# Mutating a nanobody against a DUF6673 domain-containing protein

Target, a DUF6673 domain-containing protein from Eubacteriales: MSMLKICGQELELDLFDADTMEIYEKSLNKVVERSKESAKHTELSNAEGIRETCGIMKDFFDEVFGDGTAEKLFKGKNNLAICMDAFGIVSSEAGKMKGQVNAITNKYNLNRAQRRQEGKKNKHGKNGAVVTPTGNASGRDNS

Starting nanobody, numbered sequentially rather than by an antibody scheme: EVQLVESGGGLVQAGGSLRLSCVASGISLDEYFRAWYRQPPGNERDWVATITESRIVYADSVKGRFTVSRDNAKNTLYLQMNSLEPEDTATYYCWDLKNQIWGQGTLVTVSS

Predicted complex (target, then binder):
Amino acid sequence: MSMLKICGQELELDLFDADTMEIYEKSLNKVVERSKESAKHTELSNAEGIRETCGIMKDFFDEVFGDGTAEKLFKGKNNLAICMDAFGIVSSEAGKMKGQVNAITNKYNLNRAQRRQEGKKNKHGKNGAVVTPTGNASGRDNS
Amino acid sequence: EVQLVESGGGLVQAGGSLRLSCVASGISLDEYFRAWYRQPPGNERDWVATITESRIVYADSVKGRFTVSRDNAKNTLYLQMNSLEPEDTATYYCWDLKNQIWGQGTLVTVSS
Repeated sequence: MSMLKICGQELELDLFDADTMEIYEKSLNKVVERSKESAKHTELSNAEGIRETCGIMKDFFDEVFGDGTAEKLFKGKNNLAICMDAFGIVSSEAGKMKGQVNAITNKYNLNRAQRRQEGKKNKHGKNGAVVTPTGNASGRDNS
Repeated sequence: EVQLVESGGGLVQAGGSLRLSCVASGISLDEYFRAWYRQPPGNERDWVATITESRIVYADSVKGRFTVSRDNAKNTLYLQMNSLEPEDTATYYCWDLKNQIWGQGTLVTVSS
């Protein structure tokens, strides 16, 4: 669990909790899809583009942290720098927590595979497949 | 595998320039949303600039000094940093919204 300091507010984020992770991932997918559509709006002025981006961010904060959060953080304003700073803080901390969750999961799967292979080896004197841990350097475990 | 790798950081005197690169693999940079962030020592990450298909937008603190560009053939995003100040000292991160990935960062130190 992490306490995030954003726009003078403290927000709790615990991506080790399955329900919280599910809400976070669903809300993030909405940000991704809405941002993809927003990027197609080549005809919008800079001000219109800022309003679209800030609206997407405000909805994300309300979904993940509860109704009224965006109003407390952004005070009804559409300031791109403030919204992008806030989202960057959440995204950075979420990336760290997802990396930690993946590292634990990969270690567990490797240990389980090793125990099953050792059990088969003891019973039959043959080896089963060894599962190598996987993750990536960009916030996913790739090994 | 999806990766972002920043490079080009280093030690530079105030008033100097650096060009940072962010090379993407496993994803295309001509998609809709990329950003540069920076994290000063002991502080939170600050947004620096965003490039989308339609717009490039800068934080006020870097406007006029920093320029974002991209080379889609090399799948690379650039940050040209001119007129560097000690306050620009930070680890600089490239970020991709779609895949929610950060690069490992490249350290820029600006000495007075």

All structures and binding effects described here were computed, not observed in experiments.

## Design 1: K98Y

For the K98Y variant, the predicted binding affinity improved greatly over the starting design. In the binder's CDR3, K98 had rested against only V32 of the target. Tyrosine kept that contact and extended along the same helix to S35 and K36, while the binder's Y32 gave up its own contact with K36. The broad ring probably covered this surface better than a flexible lysine, and it also removed a positive charge near the target's K36. This design became the incumbent, the best so far and the basis for further mutations.

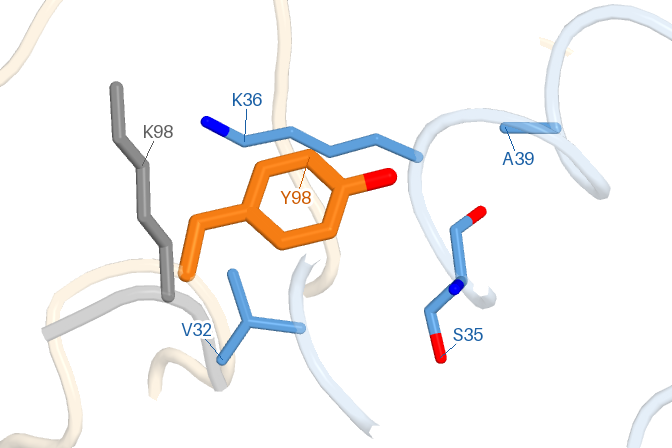
K98Y beside target residues V32, S35, K36 and A39, with the old side chain in gray, the new one in orange and the target's residues in blue. Only one of the repeated predictions is pictured each time, with dashes for its possible hydrogen bonds; a bond that most other predictions lack is treated as absent in the text.

## Design 2: R55E

The predicted binding outcome for R55E, with the incumbent as the point of comparison, was a large loss. R55, in CDR2, had formed a hydrogen bond to the backbone of L44 in a target loop. With glutamate there, the binder could not be placed reliably on the target. One lost hydrogen bond need not cost so much, and the likelier problem was the new negative charge, which would be a poor match for backbone carbonyl oxygens. The mutation was discarded.

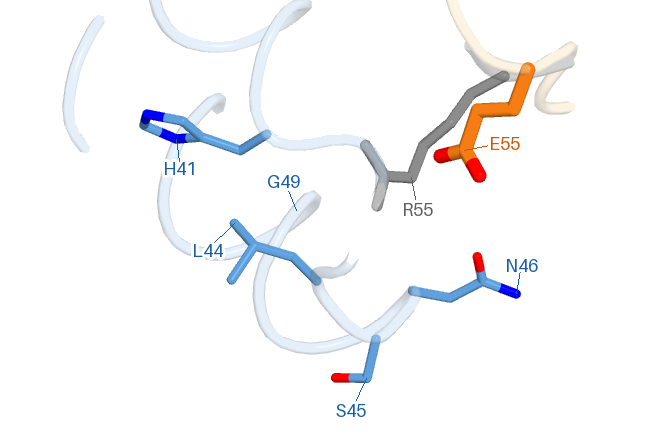
R55E near target residues H41, L44, S45 and N46.

## Design 3: S54V

With S54V, the binder was predicted to bind the target much worse. Serine at this CDR2 position had only grazed the target's A39 and T42, and valine did the same, but the binder as a whole shifted. The local contacts did not explain the penalty, although a branched side chain without a hydroxyl may have fitted poorly where the target helix gives way to a loop. S54 was retained.

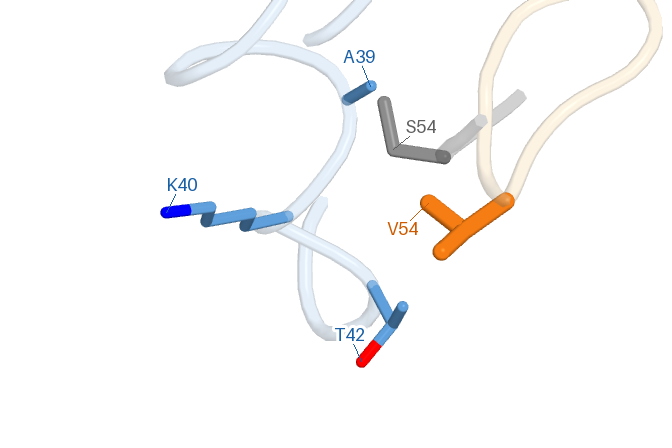
S54V near target residues A39, K40 and T42, with the old binder superimposed on the new pose.

## Design 4: E31W

For the E31W variant, the computed affinity declined sharply. E31, in CDR1, had made only marginal contact with the target's K36, whereas tryptophan lay against both S35 and K36. However, the binder moved and its Y98 lost contact with S35. The two aromatic side chains appeared to compete for one stretch of helix, so the new contact came at the expense of an existing one. The incumbent kept E31.

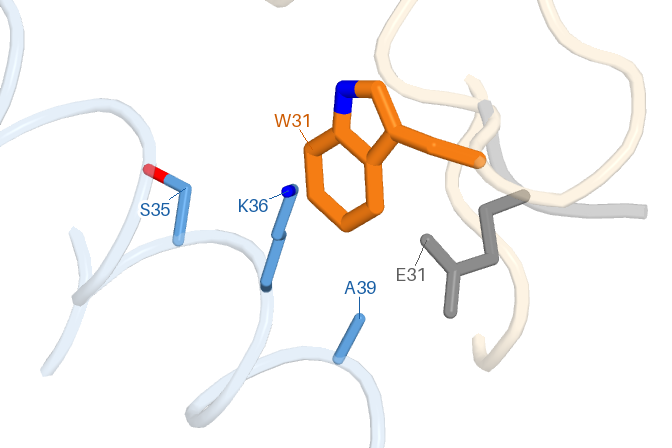
E31W beside target residues S35, K36 and A39.

## Design 5: Y98D

Measured against the incumbent, the predicted outcome for Y98D was a loss. Tyrosine had covered the target's V32, S35 and K36, but the short aspartate only brushed V32 and K36. The binder's framework residue Y37 also stopped packing against the target's M84. An acid near K36 might have seemed attractive, yet no salt bridge appeared, suggesting that coverage of the helix mattered more here than opposite charge. Y98 stayed.

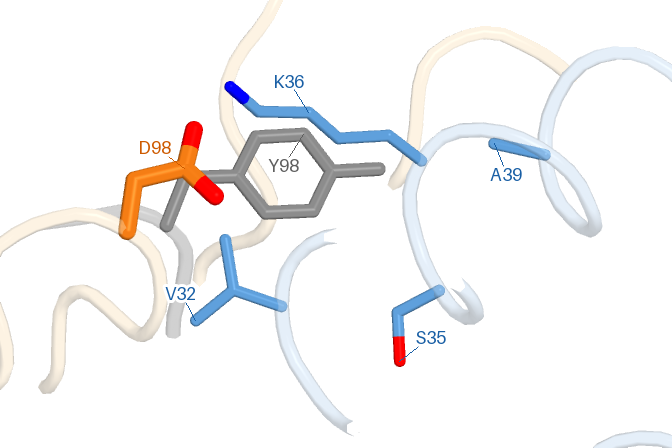
Y98D beside target residues V32, S35, K36 and A39.

## Design 6: T50A

With T50A, the binder was expected to bind about as well as the incumbent. Threonine and alanine at this CDR2 position each made only slight contact with the target's M84. Elsewhere, the binder's W102 gained a hydrogen bond to the target's S91, without a clear overall benefit. Threonine's hydroxyl and methyl groups therefore seemed dispensable, but removing them offered no advantage, and the incumbent was unchanged.

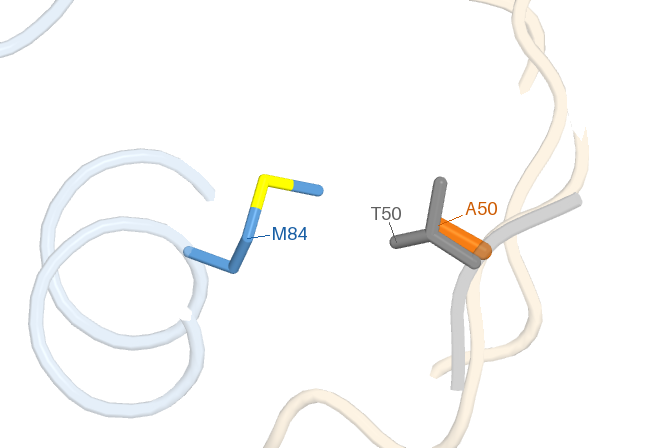
T50A near target residue M84.

## Design 7: F33V

For the F33V variant, the modelled affinity declined. The F33 ring in CDR1 had packed against the target's M84, while valine made no lasting contact with the target. The binder's Y37 lost its packing against M84 as well. Methionine's flexible, sulfur-containing side chain pairs well with aromatic rings, and valine, although hydrophobic, was probably too short to help enclose it. F33 was kept.

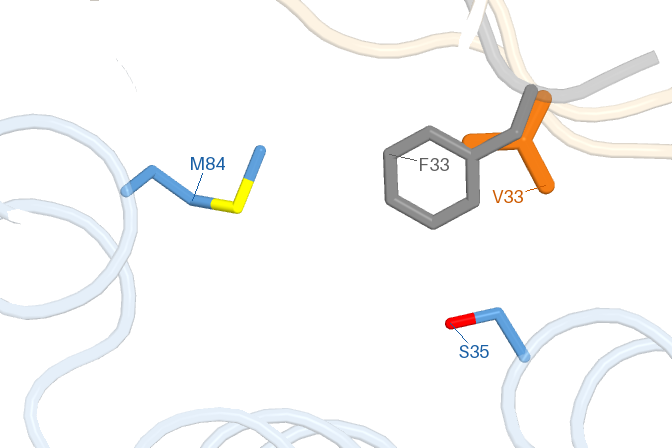
F33V near target residues S35 and M84.

## Design 8: T50R

The computed outcome for T50R was a large loss relative to the incumbent. Where threonine had just grazed the target's M84, arginine reached out and formed a hydrogen bond to the target's T53. Meanwhile, the binder's Y98 lost its contact with the target's S35. Fitting a long, charged side chain beside the nonpolar M84 may have disturbed the interface by more than one hydrogen bond could repay. The mutation was not adopted.

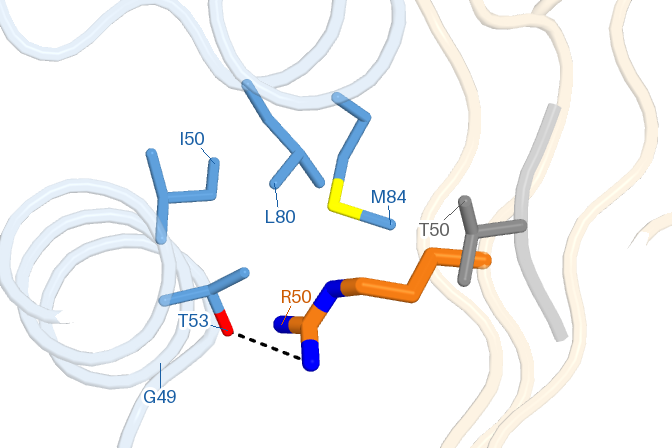
T50R among target residues G49, I50, T53, L80 and M84.

## Design 9: W95K

With W95K, the binder was predicted to bind far worse. W95, in CDR3, had packed against the target's F87, and the lysine variant yielded no dependable model of the complex. The mutation replaced a broad, rigid aromatic surface with a narrow chain ending in a charge. It probably both removed useful packing and placed that charge in a hydrophobic setting. The incumbent retained W95.

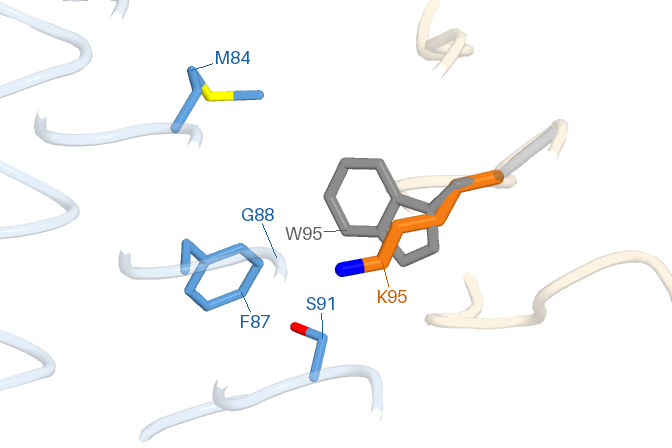
W95K near target residues M84, F87, G88 and S91, with the variant superimposed on the earlier design's pose.

## Design 10: L97I

For the L97I variant, the predicted affinity fell steeply. L97, in CDR3, had nestled against the target's V31, V32 and F87, bridging two helical segments. Isoleucine made only weak contact with all three. In the binder's framework, Y37 also lost its packing on the target's M84, and W102 lost its packing on G88. Leucine and isoleucine are isomers, but isoleucine branches closer to the backbone, so this hydrophobic patch appeared to select for shape. L97 remained.

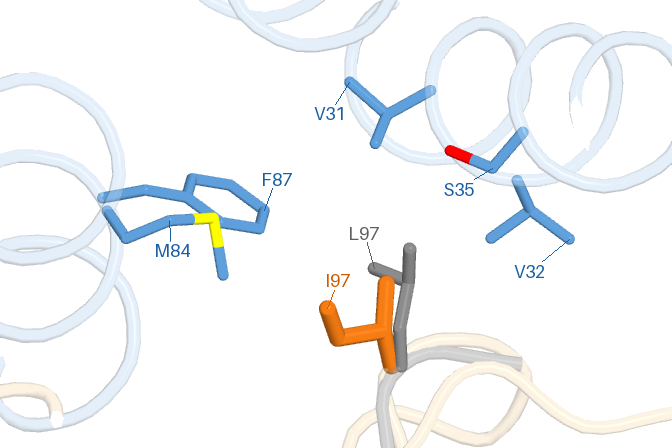
L97I among target residues V31, V32, S35, M84 and F87.

## Design 11: T50V

Compared with the incumbent, the modelled outcome for T50V was a heavy loss. Threonine had lightly touched the target's M84, but with valine no trustworthy pose emerged. The contacts offered no explanation. Valine is nearly the same size as threonine, and alanine had shown that the hydroxyl was not required. A second methyl group may have been unwelcome where the hydroxyl had sat, but that remained conjecture. T50 was kept.

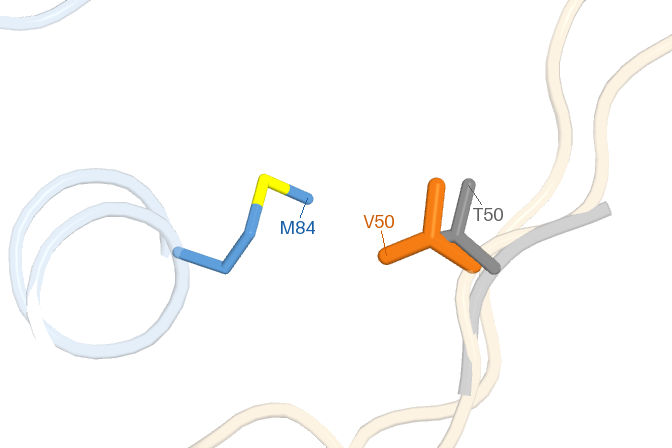
T50V near target residue M84, with the variant superimposed on the earlier design's pose.

## Design 12: R55S

With R55S, the binder was expected to bind about equally well. Arginine's hydrogen bond to the backbone of the target's L44 disappeared, and serine made no persistent contact in its place. That bond thus seemed to contribute little in this incumbent. The comparison supported the inference that R55E had suffered from the introduction of glutamate more than from the removal of arginine. With nothing gained, R55 stayed.

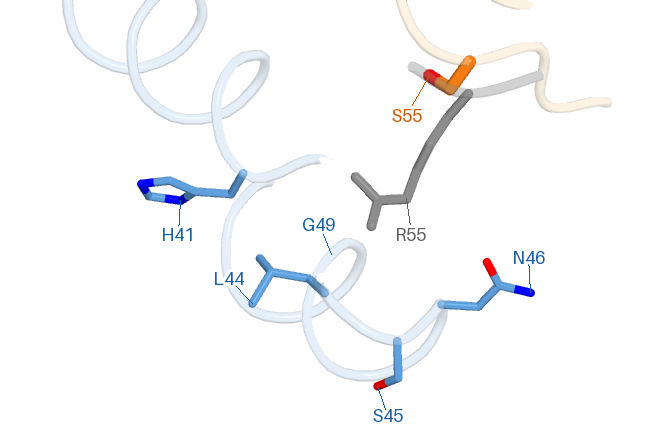
R55S near target residues H41, L44, S45 and N46.

## Design 13: V57A

For the V57A variant, the predicted affinity improved. V57, in CDR2, had packed against the target's L80, which the smaller alanine only skimmed. At the same time, the binder's R55 gained packing against the target's L44. Trimming the side chain may have let CDR2 settle closer to the target loop, trading one contact for a better fit nearby. This design, carrying both K98Y and V57A, became the incumbent.

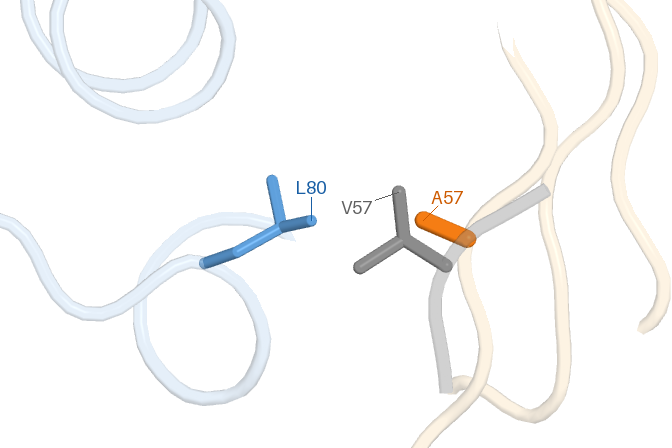
V57A beside target residue L80.

## Design 14: N99E

The predicted outcome for N99E, set against the new incumbent, was essentially a tie. Neither asparagine nor glutamate at this CDR3 position made sustained contact with the target, which probably explained why the charge was tolerated. In CDR2, S54 lost its packing on the target's T42 and R55 lost its packing on L44, with no clear net cost. The mutation was not carried forward.

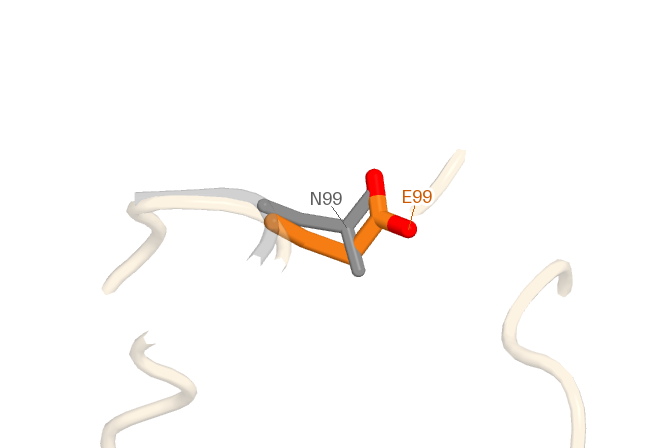
N99E, with no target residue close enough to be drawn.

## Design 15: Y98H

With Y98H, the binder was predicted to bind much worse. In the current incumbent, Y98 packed against the target's V32, S35 and K36 and also formed hydrogen bonds to the backbone of S35 and K36. Histidine kept the packing on V32 and K36 but lost the S35 contact and the hydrogen bonds. The binder's R55 also lost both its packing and its hydrogen bond with the target's L44. An aromatic ring alone was apparently insufficient, and tyrosine's reach and hydroxyl probably set it apart from histidine, as from aspartate. Y98 was retained.

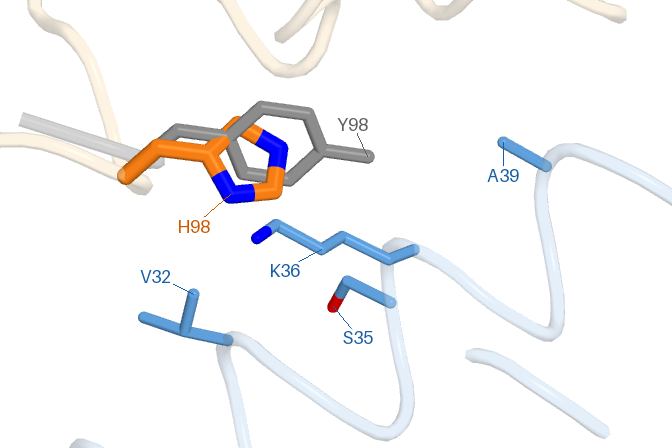
Y98H beside target residues V32, S35, K36 and A39.

## The final design

The best design overall was design 13, which combined K98Y and V57A. It was predicted to bind far better than the starting nanobody, and its interface was modelled with confidence.

Final sequence: EVQLVESGGGLVQAGGSLRLSCVASGISLDEYFRAWYRQPPGNERDWVATITESRIAYADSVKGRFTVSRDNAKNTLYLQMNSLEPEDTATYYCWDLYNQIWGQGTLVTVSS

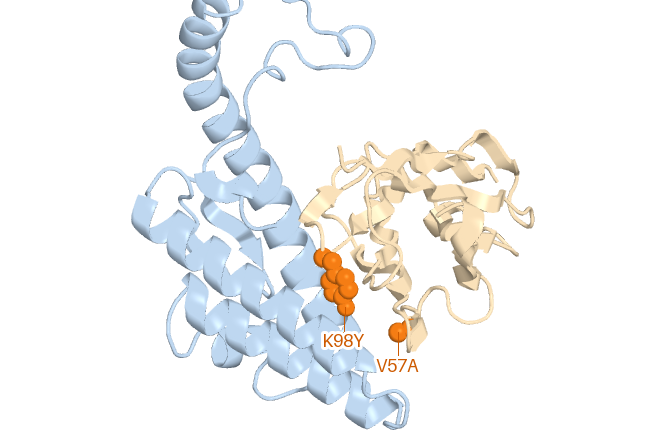
The whole final complex, with the target in pale blue, the binder in pale orange and the side chains that differ from the start as orange spheres.

## What the target wants from a binder

The predictions favored large, closely fitted side chains against the target's helices. The binder needed tyrosine at position 98 to span V32, S35 and K36, and leucine at 97 to fit V31, V32 and F87. It also did best with the aromatic W95 against F87 and F33 against M84. Framework residues supplied further contacts, although none was mutated: Y37 and W47 lay against the target's M84, and W102 against S91 and S92.

In CDR2, the models preferred modest side chains at several positions: alanine at 57, serine at 54, and threonine or alanine at 50. R55 formed hydrogen bonds to the target's L44, S45 and N46 in the final model, although serine had served about as well before V57A was introduced.

The predictions disfavored glutamate at binder position 55, lysine at 95, arginine at 50, a tryptophan at 31 that might crowd Y98, and smaller residues at 33 or 98. They also warned against seemingly conservative changes such as L97I, T50V and S54V. Overall, they favored complementary shape over simply adding contacts.